Mutating an antibody Fv against a Burkholderiaceae carrier domain

The binder covered a largely helical surface of a carrier domain-containing protein from Burkholderiaceae, a patch of aromatic and aliphatic side chains bordered by charged residues. All structures and outcomes here were computed by assessing modelled interfaces; none was measured.

Target sequence: MKEALKQYLQTNFLFEFDEQVTEDSDLFEAGILDSFGYIHLISHLEREYGVRFDEGESEIRHAVSLTQLVTLVESKRREPVQGES

Starting binder, numbered sequentially along each chain: VH: QVQLVQSGAEVKKPGASVKVSCRASGYDDDISLSSWVRQAPGQGLEWMGWISASGRFIDYSQKLQGRVTMTTDTSTNTVYMELRTLQSDDTAVYYCARWVFGPGVSGGLWDRMVWGQGTTVTVSS VL: DVVMTQSPLSLPVTLGQPASISCRSSQSRLKNRSVKNLNWFQQGPGQSPRRLIYKRSILDSGVPDRFSGSGSGTDFTLKISRVEAEDVGVYYCMQEGPTDRTFGGGTKVEIK

Modelled complex:
């Protein structure tokens, strides 16, 4: 998952991760994402990984780095298995 | 080509609410984002919030949080903005804007922004 | 909150000549604040705004290449290489972060 999402970001937003923009960098702060890019990214994550985000989950709004996005998507994919809460 | 048509002008009293509509025509992409921006008489632009086409993702300006609600009706390609507890300083022209795909000048993800004609809302006693 | 400060407030220009508009970002009453997603908008007299530039330097679709954007960190510039009559109006910069969007106060461009 991480390598595939890394490739998606680099290809669709025309940049490469390096010492200045790392896997932990805030992609909004780095100038990589804007509002439309963010919505496109969410749609991609839902379609590609079979997960769904909703407005009540502020976590997606704070997942702005590659590392955070991977963690969030993996957490979402486990929810049906963890349904006993 | 996408065009945005907004509902007509409104006159309201302090304390009332207003709901402005923005209908998109010519839309050909199911991934889009709409924003609302207002402009008080003789003043600059103020961002109010944005809403995704599905209506599932919404971000309101911190100043207006709690007074504004944005919704969508996908069957009519319409976005709504409702502002509650109106005061005189809410008098403004209210614009909707929409991100759509545009022709690319290079590879990668790109967008184009289109705007509605504006809706004048006057709040007076 | 990020504050976007534009200069000049009014810019009389001569047709065919270059024009330049500045935008600077800062924290409220605190120090400078760097921004990366800087947009430029134009609003002609009696018209709705339109976006000219996003992500500091990318022209929106249909925007003539006489417009250009530059800058980084806290200081940004919109340039018009040769001003045309249709370029009159008020220009706004806007920064875009993950949770906030802030317009500058505007720069009125008019033909002298």

The heavy chain lay across the target's Phe36, Ile39, His40 and Ile42, while the light chain covered the stretch from Phe28 to Ser35. Below, binder residues carry a chain label, and unlabelled residues belong to the target.

Trial 1 introduced heavy-chain I58T + light-chain P98K, and predicted affinity rose. In CDR-L3, light-chain Pro98 had rested against Phe28; lysine kept that contact and added a salt bridge to Asp26. In CDR-H2, heavy-chain Ile58 had grazed Arg61, while threonine held no lasting contact. The new charge pair was the likelier cause, though neither mutation was tested alone. Both were carried forward.

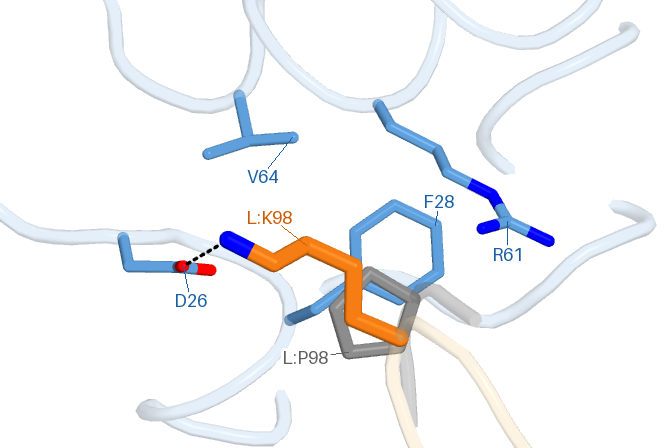
Light-chain P98K near Asp26, Phe28, Arg61 and Val64, with the old side chain gray, the new one orange and target residues blue. Each close-up shows one of several predicted models, with close polar atoms joined by dashes; the text follows the consensus of the predictions, so the two can differ.

Trial 2, light-chain R33K + K36S in CDR-L1, left predicted affinity about level with the best design so far. Neither residue at light-chain position 33 engaged the target steadily. Light-chain Lys36 had leaned on Gly31, whereas the shorter serine only brushed Ala30 and Gly31. Heavy-chain Phe57 and Thr58 picked up contacts with Glu55, to no net benefit. The pair was dropped.

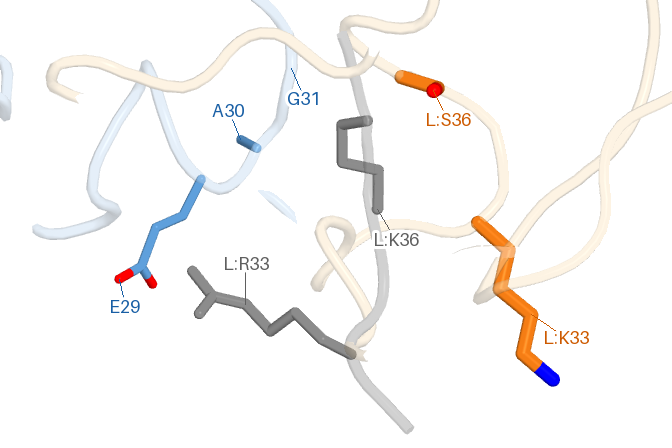
Light-chain R33K + K36S beside Glu29, Ala30 and Gly31.

With heavy-chain S32T + D111R in trial 3, the binder became more likely to bind, by the model. In CDR-H3, arginine preserved the packing of heavy-chain Asp111 against Phe36 and formed a salt bridge with Asp34. Placing a positive charge beside that carboxylate plausibly drove the gain, since serine and threonine at heavy-chain position 32 both merely skimmed Phe36 and Ile39. Heavy-chain Leu109 lost its contacts with Asn12 and Phe13, yet this became the best design so far.

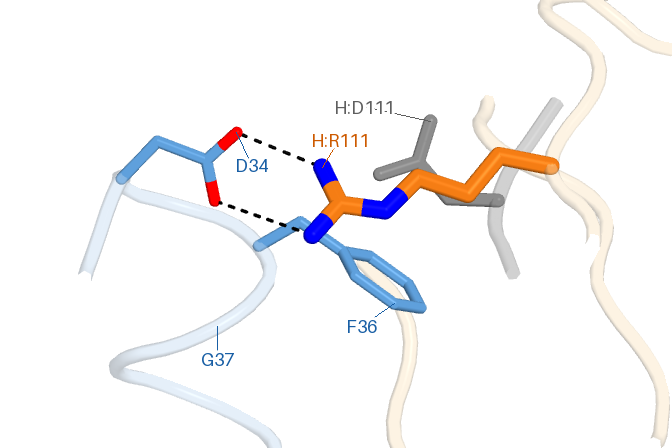
Heavy-chain D111R with Asp34, Phe36 and Gly37.

Trial 4 made light-chain N37L alone, and predicted affinity hardly moved. The CDR-L1 asparagine had hydrogen-bonded to the backbone of Leu33. Leucine, lacking a polar group, packed against Gly31 and Asp34 instead, apparently an even trade. It was not kept.

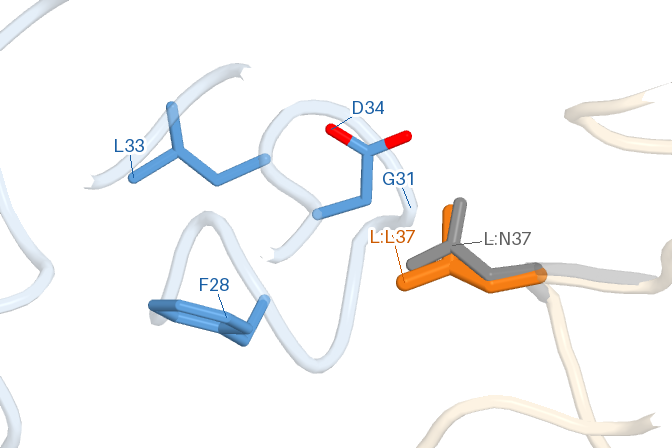
Light-chain N37L among Phe28, Gly31, Leu33 and Asp34.

In trial 5, light-chain G97M + K98Y lowered predicted affinity and was discarded. Tyrosine still lay against Phe28 and reached Arg61, hydrogen-bonding to its backbone, but gave up the lysine's salt bridge to Asp26. Methionine found no stable contact where glycine had grazed Phe28. The lost charge pair, the loss of a flexible glycine in CDR-L3, or both could have been responsible.

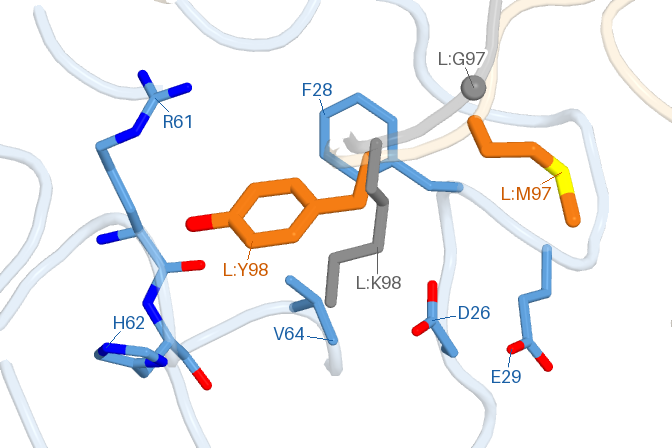
Light-chain G97M + K98Y near Asp26, Phe28, Glu29 and Arg61.

Trial 6 combined heavy-chain L109H + light-chain E96G. Predicted affinity fell sharply, and the pair was dropped. Heavy-chain Leu109 had packed against Phe36 and His40. Light-chain Glu96, in CDR-L3, had hydrogen-bonded to both the backbone and side chain of Ser35, despite lying close to the like charge of Asp34. Glycine has no side chain to make those bonds, but the variant could not be placed reliably on the target, so its contacts were unknown.

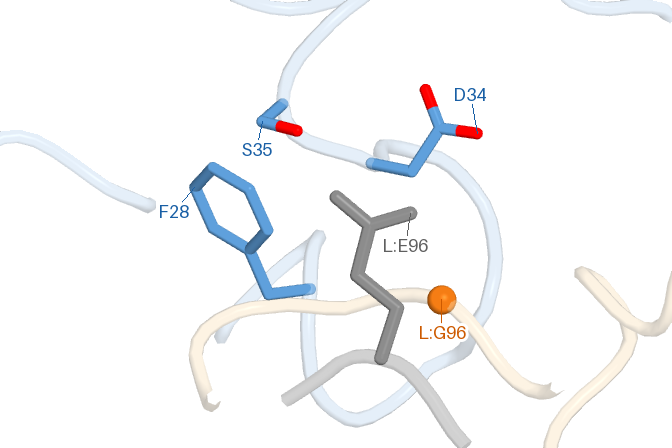
Light-chain E96G with Phe28, Asp34 and Ser35.

Heavy-chain L33T + R56I, in trial 7, made the design far less likely to bind, by the model. In CDR-H2, heavy-chain Arg56 had formed a salt bridge with Glu46 and a hydrogen bond to the Phe53 backbone. Isoleucine could supply neither and sat against Asp54 and Glu55. In CDR-H1, heavy-chain Leu33 had packed against Ser35, while threonine only brushed Ile39. Heavy-chain Trp50 also lost its hydrogen bond to Ser35. These losses probably added up, and neither mutation was retained.

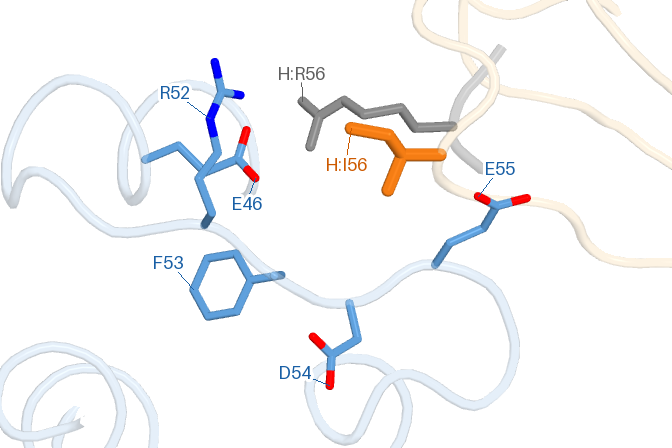
Heavy-chain R56I near Glu46, Arg52, Phe53, Asp54 and Glu55.

Trial 8 brought in heavy-chain L109F + light-chain E96R, and predicted affinity fell steeply. Again no dependable pose emerged. Arginine might seem a natural partner for Asp34, but it cannot accept hydrogen bonds from Ser35 as glutamate can. The bulkier phenylalanine may also have fitted poorly beside Phe36 and His40. Both were set aside.

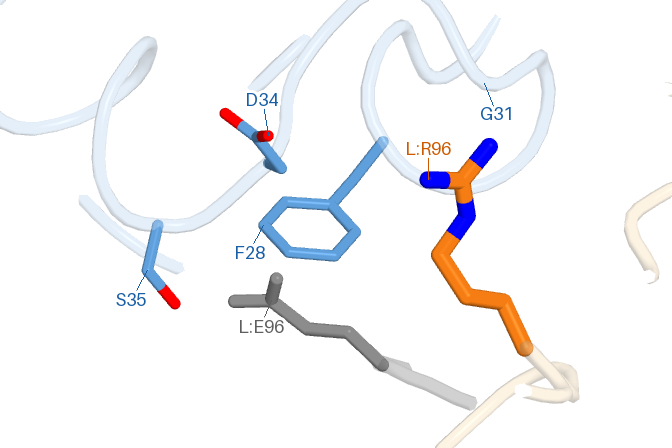
Light-chain E96R, laid onto the earlier design's pose, with Phe28, Gly31, Asp34 and Ser35.

Trial 9 was light-chain R33G, which left predicted affinity essentially unchanged. The arginine had only grazed Glu29 and glycine made no steady contact, so there seemed little to lose. The best design so far stood.

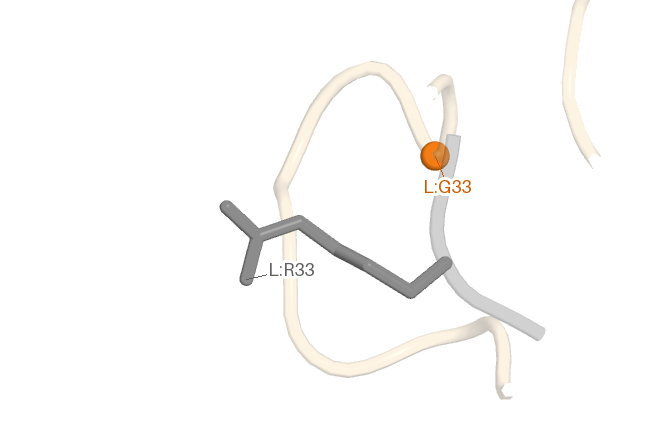
Light-chain R33G, with the old binder laid onto the new pose and no target residue close enough to draw.

For heavy-chain I31Y + light-chain E96Q in trial 10, the model made binding much less likely, and both were dropped. Glutamine, though close to glutamate in shape, lost both hydrogen bonds to Ser35 and only skimmed it and Asp34. In CDR-H1, tyrosine failed to keep the packing of heavy-chain Ile31 against Ser43, and the salt bridge from heavy-chain Asp59 to Arg61 also disappeared. Glycine, arginine and glutamine at light-chain position 96 had each accompanied a large predicted loss. That pointed to the carboxylate as an anchor, although a second mutation was always present.

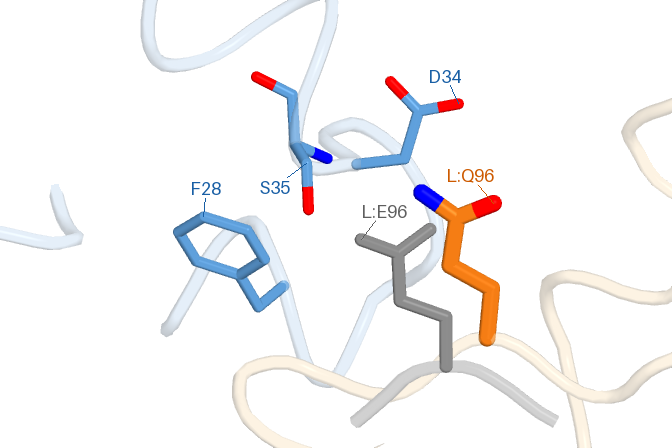
Light-chain E96Q beside Phe28, Asp34 and Ser35.

Trial 11 changed one CDR-H3 residue, heavy-chain W99E, and predicted affinity rose. Tryptophan had pressed against Asp34 and Phe36; glutamate touched only Phe36. Elsewhere, the backbone of heavy-chain Ile31 gained a hydrogen bond to His40. Removing the bulky ring may have let the loops settle differently, but the contacts did not clearly explain the gain. This became the best design so far.

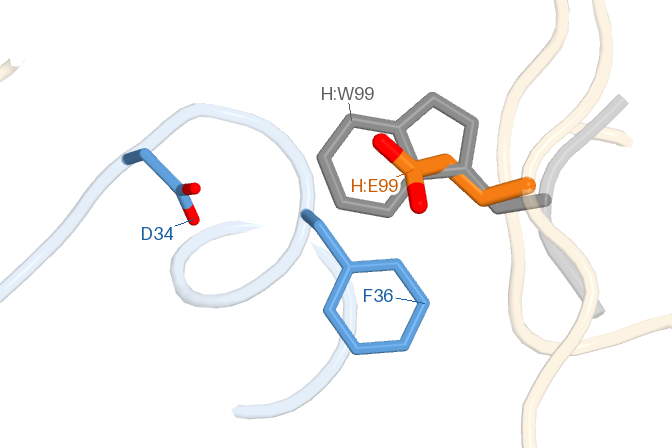
Heavy-chain W99E with Asp34 and Phe36.

Light-chain S34A + N37L made no real difference to predicted affinity in trial 12 and was not kept. Light-chain position 34 stayed clear of the target. Leucine again exchanged the hydrogen bond to Leu33 for packing, now against Phe28, Gly31, Leu33 and Asp34, while heavy-chain Leu33 lost touch with Ile39. Broader contact did not amount to a better design.

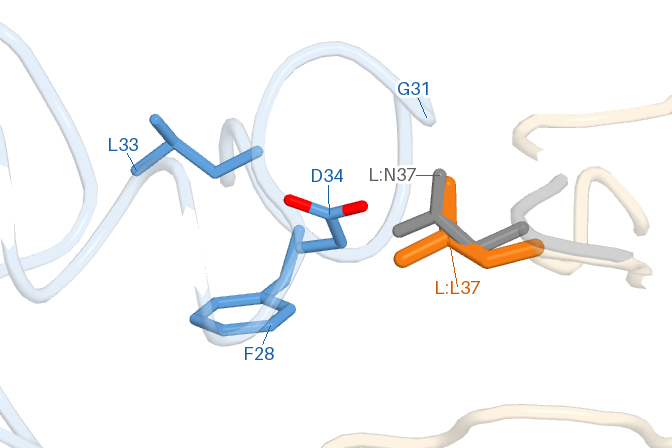
Light-chain N37L against Phe28, Gly31, Leu33 and Asp34.

In trial 13, heavy-chain F101L made binding less likely, by the model. The CDR-H3 phenylalanine had spanned Phe36 and His40, whereas leucine reached only Phe36. Heavy-chain Leu109 also came away from Phe36, though heavy-chain Leu33 gained contact with it. A broad, flat ring seemed to suit these two aromatic neighbours better, and phenylalanine stayed.

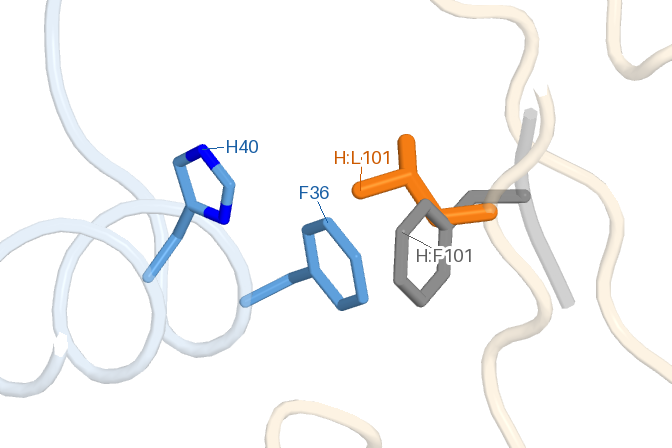
Heavy-chain F101L next to Phe36 and His40.

Trial 14 paired heavy-chain R112K + light-chain R33G, and predicted affinity held roughly steady. Heavy-chain position 112, in CDR-H3, had no lasting contact either way. Light-chain Arg33 formed a salt bridge with Glu29 in the best design so far, and glycine gave it up at no evident cost, suggesting that this charge pair contributed little. Neither mutation was adopted.

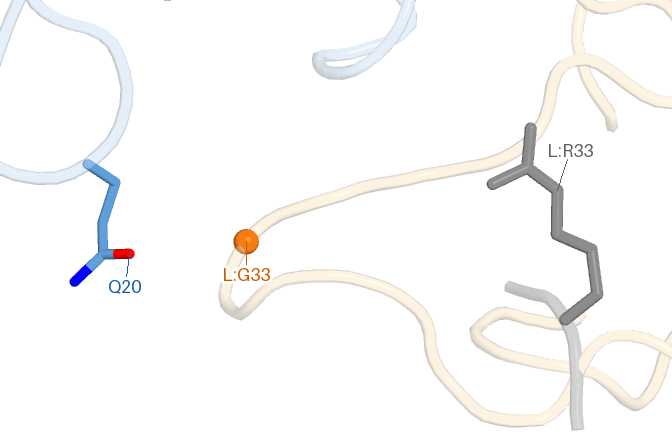
Light-chain R33G near Gln20, with the old binder laid onto the new pose.

Predicted affinity fell with light-chain N37E + G97Y in trial 15, and the pair was discarded. Glutamate lost the asparagine's hydrogen bond to Leu33 and brought a negative charge close to Asp34. Tyrosine gained packing and a hydrogen bond with Glu29. Since leucine had shed the same Leu33 bond harmlessly, charge repulsion or the replacement of light-chain Gly97 was the more plausible cause.

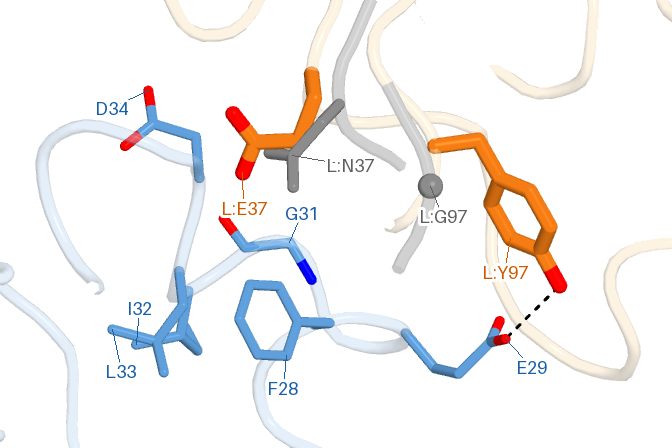
Light-chain N37E + G97Y along Phe28, Glu29, Gly31, Leu33 and Asp34.

Trial 16, light-chain S34A alone, left the design about as likely to bind, by the model. Neither serine nor alanine engaged the target from this CDR-L1 position, and a new contact between heavy-chain Ser52 and Ile39 brought no clear benefit. It was not carried forward.

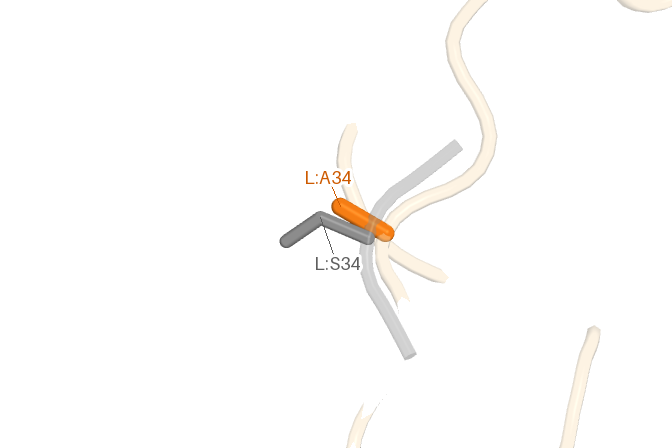
Light-chain S34A, with no target residue close enough to draw.

The best design overall came from trial 11 and carried heavy-chain S32T + I58T + W99E + D111R and light-chain P98K. Its predicted affinity was far above the start's, with moderate confidence in the modelled interface.

Final binder: VH: QVQLVQSGAEVKKPGASVKVSCRASGYDDDITLSSWVRQAPGQGLEWMGWISASGRFTDYSQKLQGRVTMTTDTSTNTVYMELRTLQSDDTAVYYCAREVFGPGVSGGLWRRMVWGQGTTVTVSS VL: DVVMTQSPLSLPVTLGQPASISCRSSQSRLKNRSVKNLNWFQQGPGQSPRRLIYKRSILDSGVPDRFSGSGSGTDFTLKISRVEAEDVGVYYCMQEGKTDRTFGGGTKVEIK

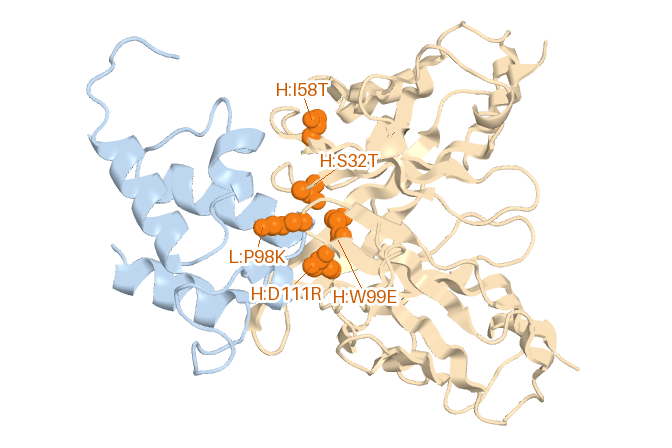
The whole final complex, target pale blue and binder pale orange, with side chains that differ from the start as orange spheres.

The predictions favored a binder that covered the target's central patch and paired with the charges around it. Aromatic heavy-chain Phe101 suited Phe36 and His40, heavy-chain Glu99 did better than tryptophan beside Phe36, and heavy-chain Ile31, Leu33, Trp50, Phe57 and Leu109 supplied hydrophobic packing. Long positive side chains met the acids: light-chain Lys98 at Asp26, heavy-chain Arg111 at Asp34 and heavy-chain Arg56 at Glu46. Heavy-chain Asp59 paired with Arg61, and light-chain Glu96 hydrogen-bonded to Ser35. Light-chain positions 33 and 34 tolerated substitution, as did position 37 with leucine.

The changes to avoid, judged mostly from paired mutations, were replacing light-chain Glu96, removing the charge from heavy-chain Arg56 or light-chain Lys98, putting bulk at light-chain Gly97 and placing an acid at light-chain position 37. Swapping heavy-chain Phe101 for leucine lowered predicted affinity on its own.